Burying a greasy surface is awkward when it is ringed with charges, because any polar group stripped of water needs a new partner. That is the problem at this site on a tail protein from Chromatiaceae, where a helix of mixed character lies beside a loop containing tryptophan and proline. All structures and binding effects here are computed, not measured.

The target's sequence is MSTQAQRILDQLVVWLEEIQTANGYHTDAGLEVRTEQDRNDAPLEPCLLLLDEDASYNPATSGRRGTWSQTYTIEALVHDDGAGRRLAREVLADIHRALSRRLTDWPPTAGVSSMRESTREIPRRPSDSDWLTPSVTIDIDFVDKED

The starting design, a 64-residue minibinder, is MSLRYTLQPAADGQYRATVVLRDPDGREFPVTATGADAEALVDAAWEEALRSYREHREAYRRRR

Here is the predicted structure of the unmutated complex.
């Protein structure tokens, strides 16, 4: 049995992998979703990197289990040939579509009580790069079932 | 892709869980499990649905 955190991450990957034009999205960013950072790989375009970031823990109290508040970053790699910011906006919209209204789609045993997009950005492209790295940050609250 | 589940009582304090995973191609992958621990049953079904999805996606990717 995988950990609770791993199952939650795997479910997010499944939803992000829906991001394909064949499924009515603007982009094909979901063709490659990675959950490990590998700086030695050749760029893939567009592709998604999903990372679990910091989390905070609210400990158990009498009659209540503890909870985690986990932050995730979903970063895209987008080639900028003069119209890259348009593609970046489309990728961010597709991420929002893939994850919005999913709160009721979690199995009840996932323990997820909240899922929200907290920030998005399209940083300025570095002058020595042809790539934009738009990103979305989401926060997921879930009951700790491994305490 | 979508995940649906049901949890129903069965004989002798057992439960039956059914989880259906529908991939982007519209294929459905039902998984059924029985057990006395309803929460563990749903977790086991969820993990199996995720595994089945991954296997089918990897098979599809290899054909491309």
């Amino acid at each position: 049995m995988s950990t609770q955190a791993q199952r939650i991450l795997d479910q997010l990957v499944v939803w992000l992998e829906e991001i394909q034009t064949a499924n009515g999205y603007h982009t094909d960013a979901g063709l490659e979703v990675r959950t490990e950072q590998d700086r030695n790989d050749a760029p893939l375009e567009p592709c998604l990197l999903l990372l679990d970031e910091d989390a905070s823990y609210n400990p158990a109290t009498s009659g209540r289990r503890g909870t985690w508040s986990q932050t995730y970053t979903i970063e895209a790699l987008v080639h900028d040939d003069g119209a890259g910011r348009r593609l970046a906006r489309e990728v961010l919209a597709d991420i929002h579509r893939a994850l919005s209204r999913r709160l009721t789609d979690w199995p009840p045993t996932a323990g997820v009580s909240s899922m929200r997009e907290s920030t998005r950005e399209i940083p300025r492209r570095p002058s020595d790069s042809d790539w934009l790295t738009p990103s979305v940050t989401i926060d997921i609250d879930f009951v700790d079932k491994e305490d | 892709m979508s995940l649906r589940y049901t949890l129903q009582p069965a004989a002798d304090g057992q439960y039956r869980a059914t989880v259906v995973l529908r991939d982007p191609d519209g294929r459905e992958f039902p998984v059924t499990a029985t057990g006395a621990d309803a929460e563990a049953l749903v977790d086991a079904a969820w993990e199996e649905a995720l595994r089945s999805y991954r296997e089918h996606r990897e098979a599809y990717r290899r054909r491309r």

The binder meets the site mainly with its helix, helped by its first strand. Every mutation is in the binder, and each mutant is compared with the parent, the best design so far.

We begin with Y5F+Q8E in that strand. Tyr5 rests on target Pro108, while Gln8 has no lasting contact with the target. Judged against the parent, the predicted hold is far looser. No reliable bound arrangement emerges, so the contacts cannot say whether the lost hydroxyl, the added charge or their combination is responsible.

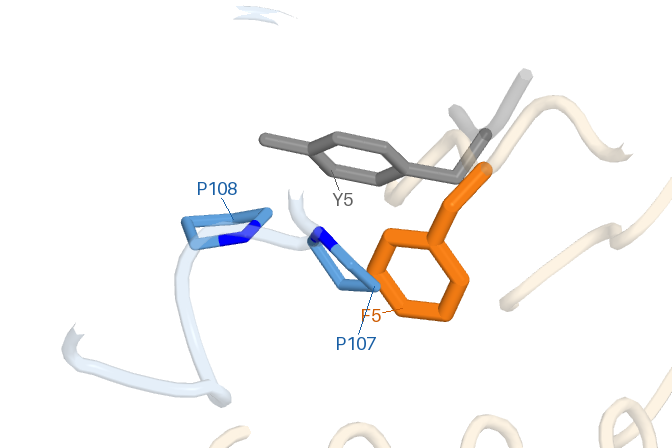
Y5F near target Pro107 and Pro108, with the old side chain gray, the new one orange and target residues blue. Throughout, dashed lines are the polar contacts of just the one model drawn; a bond that most other predictions lack is treated as absent in the text.

W46F+Y53W changes two aromatics on the helix. Trp46 nestles among target Arg7, Ile8, Trp106, Pro107 and Ala110, and both touches and hydrogen-bonds to Gln11. Tyr53 covers target Val14 and hydrogen-bonds to Glu17. With this pair, the binder is expected to bind much less avidly, and it finds no convincing placement. Phenylalanine is smaller than tryptophan and lacks its NH, while position 53 gains bulk and loses a hydroxyl. Either could matter.

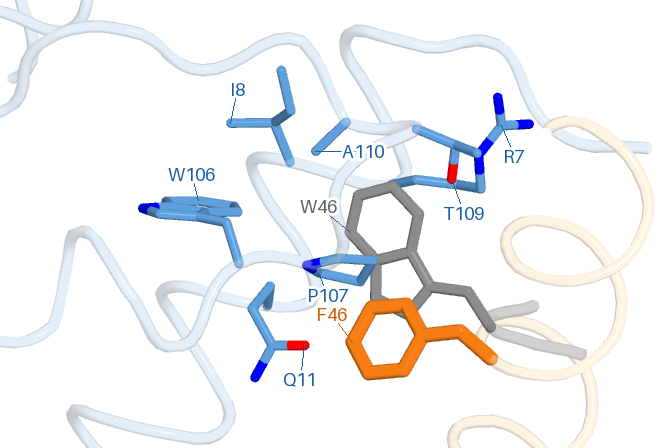
W46F among target Arg7, Ile8, Gln11, Trp106 and Pro107.

Y5F+Q8E+V20T again alters Tyr5, the partner of target Pro108, and the noncontacting Gln8. It adds Val20 in the second strand, also without a steady contact. The trio is predicted to be strongly unfavorable for binding. The docking is again uncertain, and the threonine offers no evident rescue.

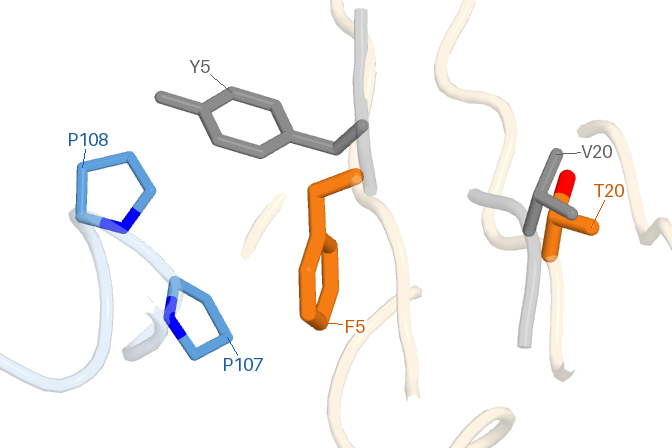
Y5F and V20T, with target Pro107 and Pro108.

D43E+Y53W lengthens Asp43, which forms a salt bridge with target Arg7 and a hydrogen bond with Thr109, and enlarges Tyr53 beside target Val14 and Glu17. The modelled grip is far weaker than the parent's, with no dependable complex. Y53W is shared with an earlier setback, though a displaced carboxylate at 43 could also contribute.

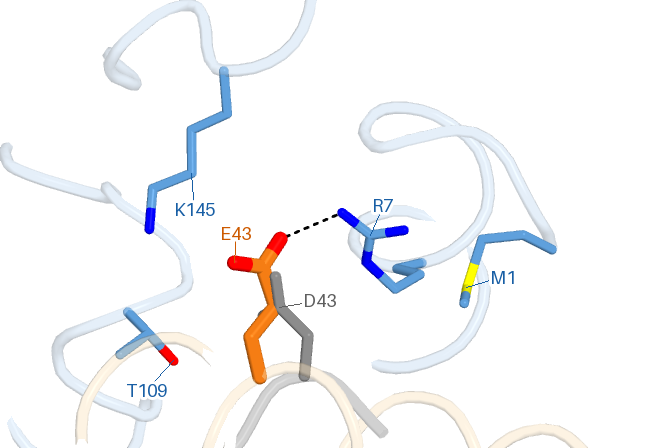
D43E near target Met1, Arg7, Thr109 and Lys145.

Y5F+L21V pairs the change at Tyr5, against target Pro108, with a trim of Leu21, a second-strand residue that makes no regular contact. The binder is expected to bind about as before. Neither new side chain holds onto the target, and binder Asp43 loses target Arg7, but binder Arg54 and Arg61 gain salt bridges to target Asp10 and Glu17, perhaps compensating. Y5F can therefore be tolerated, although the parent stays unchanged.

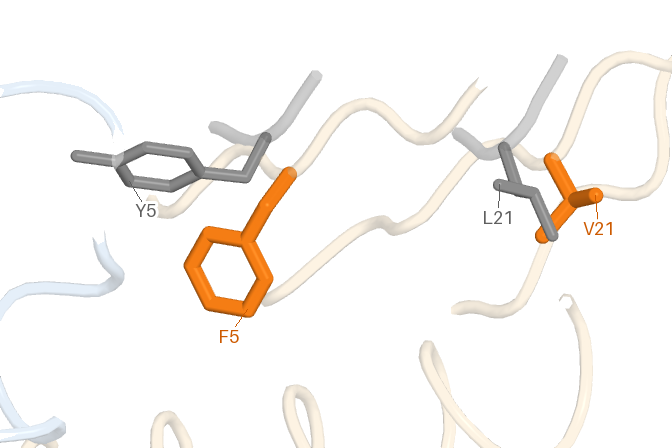
Y5F and L21V, with no target residue near enough to be drawn.

V42F+E47Q+R57D alters three helix positions. Val42 touches target Thr109. Glu47 lies against target Met1, Ser2 and Arg7, hydrogen-bonding to Ser2. Arg57 pairs with target Glu17 and bonds to the backbone of Gly30. The combination is computed to be very unfavorable and yields no trustworthy pose. Putting an acid where arginine faced a glutamate is a plausible cause, but the three effects cannot be separated.

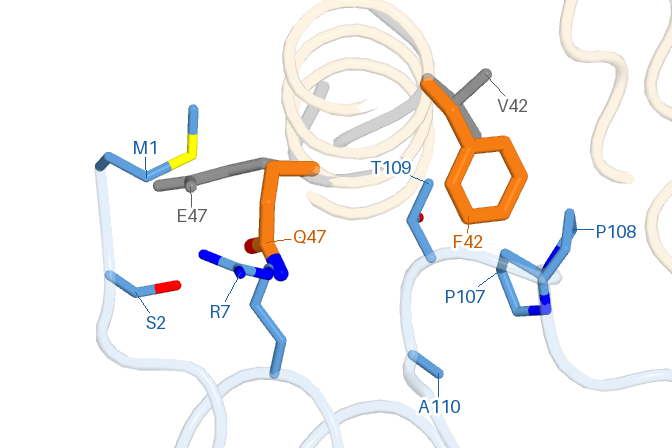
E47Q and V42F beside target Met1, Ser2, Arg7, Pro107 and Thr109.

L50P replaces a mid-helix leucine that lies across target Arg7, Asp10 and Gln11. Against the parent, the predicted hold is much looser, and the binder has no clear place on the target. Proline lacks a backbone NH and has little reach, so it probably disturbs the helix while also removing packing.

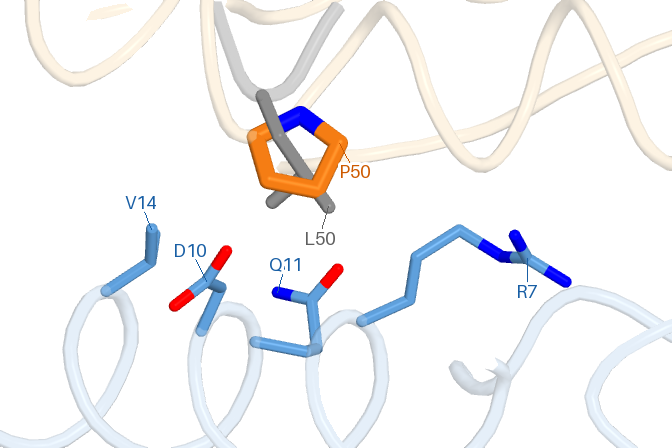
L50P facing target Arg7, Asp10, Gln11 and Val14.

Q8E+L21V+E47D combines two strand positions that lack steady contacts with a shortening of Glu47, the partner of target Met1, Ser2 and Arg7. The binder may well bind more avidly, by prediction, and this mutant becomes the parent. Asp47 keeps those partners, including hydrogen bonds to the side chain and backbone of Ser2. Binder Asp43 trades target Arg7 for Lys145, and binder Leu3 moves from target Pro107 to Val14. The shorter acid may allow better seating, but no single mutation can claim the gain.

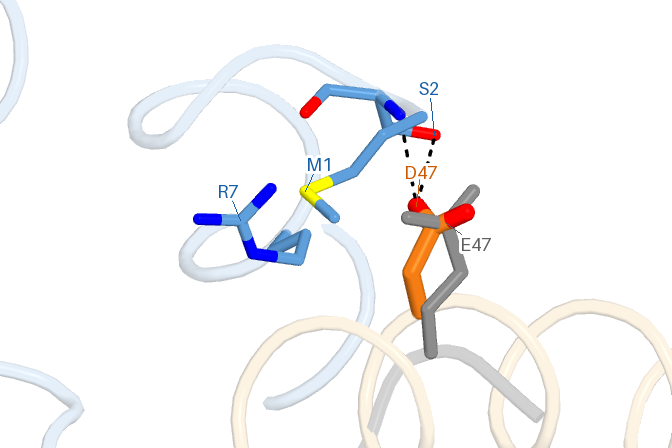
E47D beside target Met1, Ser2 and Arg7.

V42M+R57Y changes Val42, on target Thr109, and Arg57, salt-bridged to target Glu17. The pair is predicted to be favorable and is carried forward. Met42 still touches Thr109, while Tyr57 leans on Glu17 and hydrogen-bonds to target Gln20 and the Gly30 backbone. Binder Arg54 switches from target Asp10 to Glu17, which may cover for the departed charge, and binder Glu39 gains a salt bridge to target Arg65.

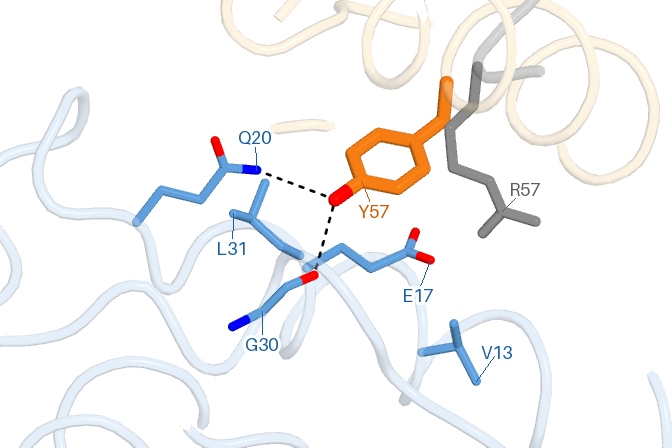
R57Y near target Val13, Glu17, Gln20, Gly30 and Leu31.

In D47E+L50I+Y60P, the residues replaced are Asp47 at the target's N-terminus, Leu50 on target Arg7 and Asp10, and Tyr60, hydrogen-bonded to target Gln20. The computed hold is far looser than the parent's. The binder shifts, neither Glu47 nor Ile50 touches Arg7, Pro60 makes no lasting contact, and binder Tyr53 loses its bond to target Glu17. Proline and β-branched isoleucine both suit helices less well than the residues they replace, which may contribute.

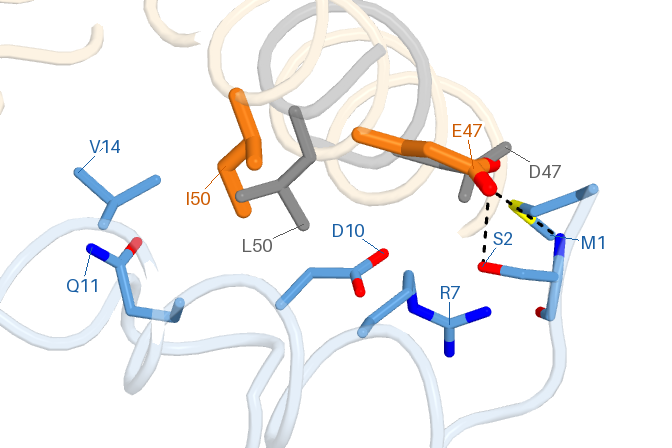
D47E and L50I with target Met1, Ser2, Arg7, Asp10 and Gln11.

M42V+D47E+Y53W reverts Met42, on target Thr109, and Asp47, at target Ser2, while enlarging Tyr53 over target Val14 and Glu17. Binding is expected to be much less avid, and no credible complex forms. Every mutant containing Trp53 has behaved this way, making it a suspect, though it never appears alone.

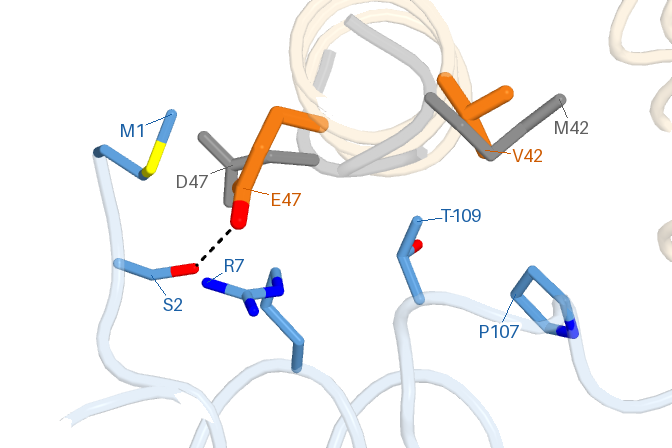
D47E and M42V near target Met1, Ser2, Arg7, Pro107 and Thr109.

L50A+R64H shrinks Leu50, against target Arg7 and Asp10, and replaces the terminal Arg64, which touches target Leu31. The pair is modelled as strongly unfavorable, leaving the binder's position unresolved. Alanine is comfortable in helices, so lost packing at 50 is a likelier explanation than a kink, although His64 may share the blame.

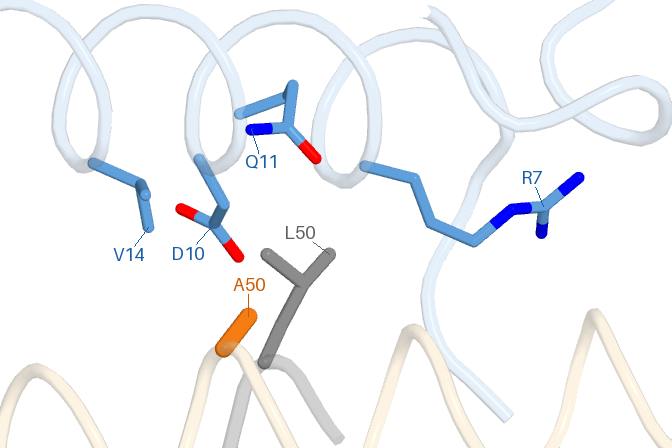
L50A opposite target Arg7, Asp10, Gln11 and Val14.

Y57R removes the tyrosine that contacts target Glu17, Gln20 and Gly30. Judged against the parent, the predicted hold is firmer, and this becomes the new parent. Arg57 restores its salt bridge to Glu17 and bonds to the backbone of target Leu31, while binder Asp43 regains target Arg7. A long cation seems to suit this acidic spot better than an aromatic ring. The mutant also differs from the Q8E+L21V+E47D design only by V42M, which points to methionine as the useful half of V42M+R57Y.

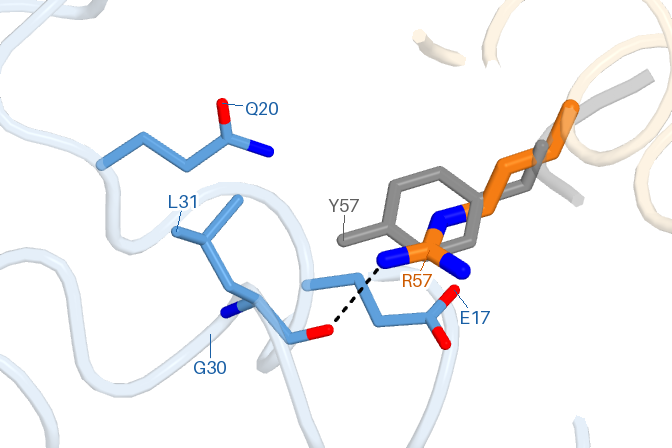
Y57R beside target Glu17, Gln20, Gly30 and Leu31.

E39W replaces a helix glutamate that pairs with target Arg65 and touches Thr109 and Lys145. With it, the binder is expected to bind far less avidly. Trp39 settles against target Pro108 and Thr109, but the salt bridge is gone and binder Leu7 loses Pro108. Extra nonpolar surface apparently cannot replace an acid between two basic residues.

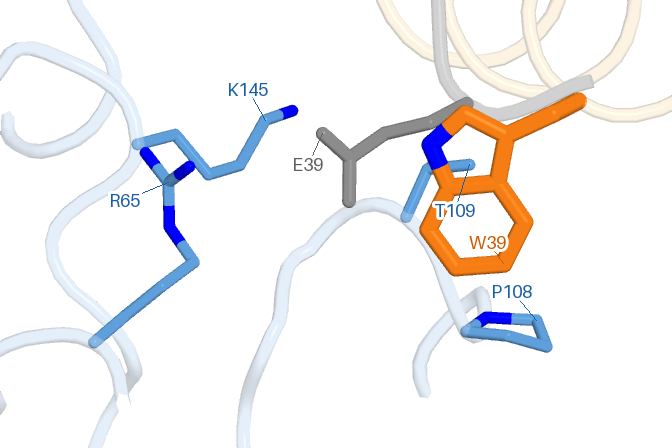
E39W near target Arg65, Pro108, Thr109 and Lys145.

E39Q+Y53R+R54Y neutralizes Glu39, the partner of target Arg65, and swaps Tyr53 and Arg54, which both engage target Glu17. The set is predicted to be highly unfavorable. Gln39 keeps only target Thr109, and Tyr54 has no steady partner. Arg53 still touches target Val14 and forms a salt bridge with Glu17, but that probably cannot make up for the bridges lost at 39 and 54.

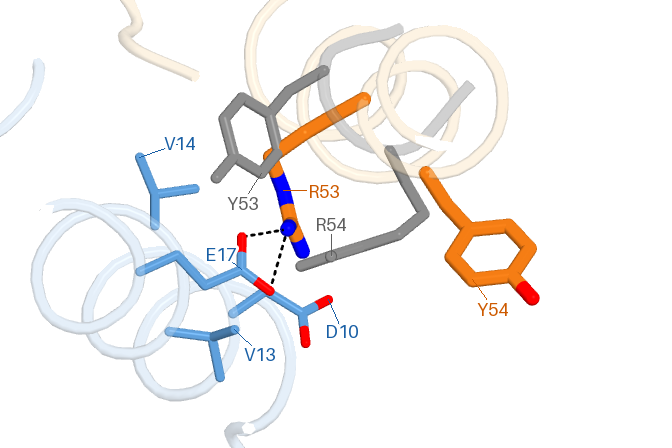
Y53R and R54Y facing target Asp10, Val13, Val14 and Glu17.

Y53D changes only the tyrosine that covers target Val14 and hydrogen-bonds to Glu17. The modelled grip is much weaker than the parent's. Asp53 still touches Val14 but brings a negative charge close to Glu17, likely replacing a hydrogen bond with repulsion.

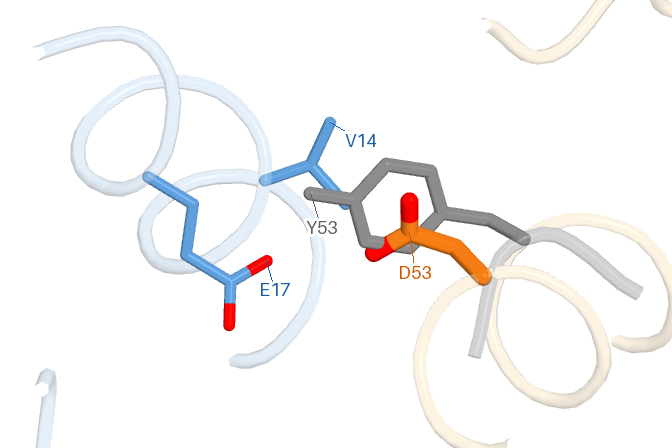
Y53D beside target Val14 and Glu17.

Y53E puts a longer acid in place of the same tyrosine, again opposite target Val14 and Glu17. Binding is expected to be far less avid. Glu53 reaches Val14 but also sits near the like charge of Glu17, and the binder shifts, losing contacts with target Gln11, Pro107 and Pro108. Since neither length works, charge and the missing ring are likelier problems than reach.

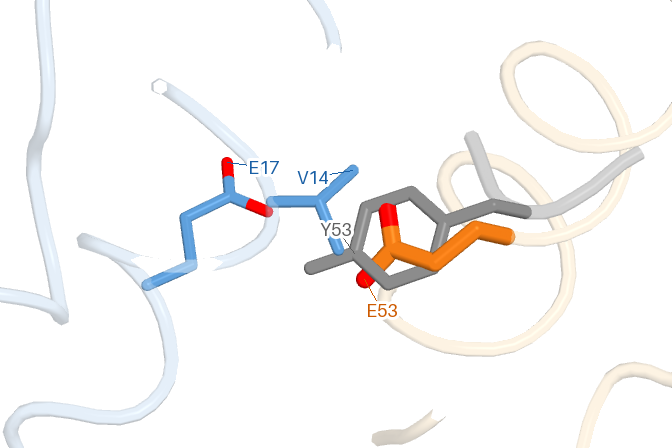
Y53E beside target Val14 and Glu17.

L3T changes a first-strand leucine that rests on target Val14. It is computed to be strongly unfavorable. Thr3 leaves Val14 and hydrogen-bonds to target Gln11, while binder Tyr5 gives up Gln11 for target Trp106 and Pro108. The new polar contact seems a poor exchange for covering a hydrophobic side chain.

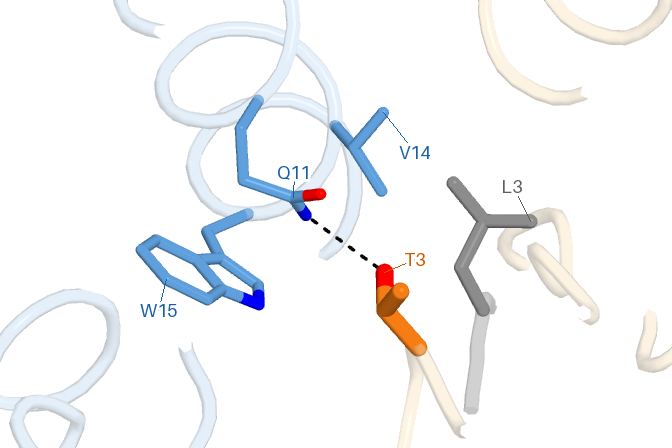
L3T near target Gln11, Val14 and Trp15.

The best design overall is the Y57R mutant, which amounts to Q8E+L21V+V42M+E47D on the starting sequence. It is predicted to bind far better than the start, with a confidently modelled interface.

Its sequence is MSLRYTLEPAADGQYRATVVVRDPDGREFPVTATGADAEALMDAAWDEALRSYREHREAYRRRR

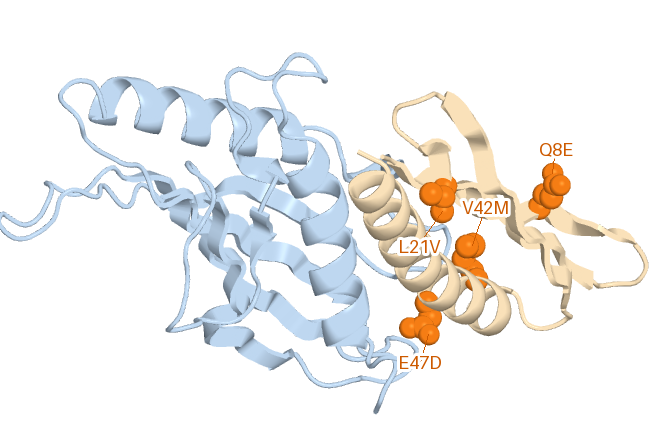
The final complex, with the target pale blue, the binder pale orange and side chains that differ from the start as orange spheres.

The predictions favor a binder with a well-packed center and matched charges at both ends. In the center, Trp46 sits between the target's first helix and its Trp106 loop, with Leu50 against target Arg7 and Asp10, and Met42 against target Pro107 and Pro108. Target Val14 is best covered by a hydrophobic Leu3 and by Tyr53, whose hydroxyl also serves target Glu17. Binder Tyr5 and Leu7 add contacts to target Gln11 and Pro108, respectively.

At one end, the predictions favor acids: Glu39 for target Arg65, Asp43 for target Arg7 and Lys145, and Asp47 for target Ser2. At the other, they favor Arg54 and Arg57 facing target Glu17. The clearest things to avoid are an acid at 53, tryptophan at 39, threonine at 3 and proline at 50. Shrinking the side chains at 46 or 50 and placing tryptophan at 53 also look risky, though that evidence comes only from combined mutations.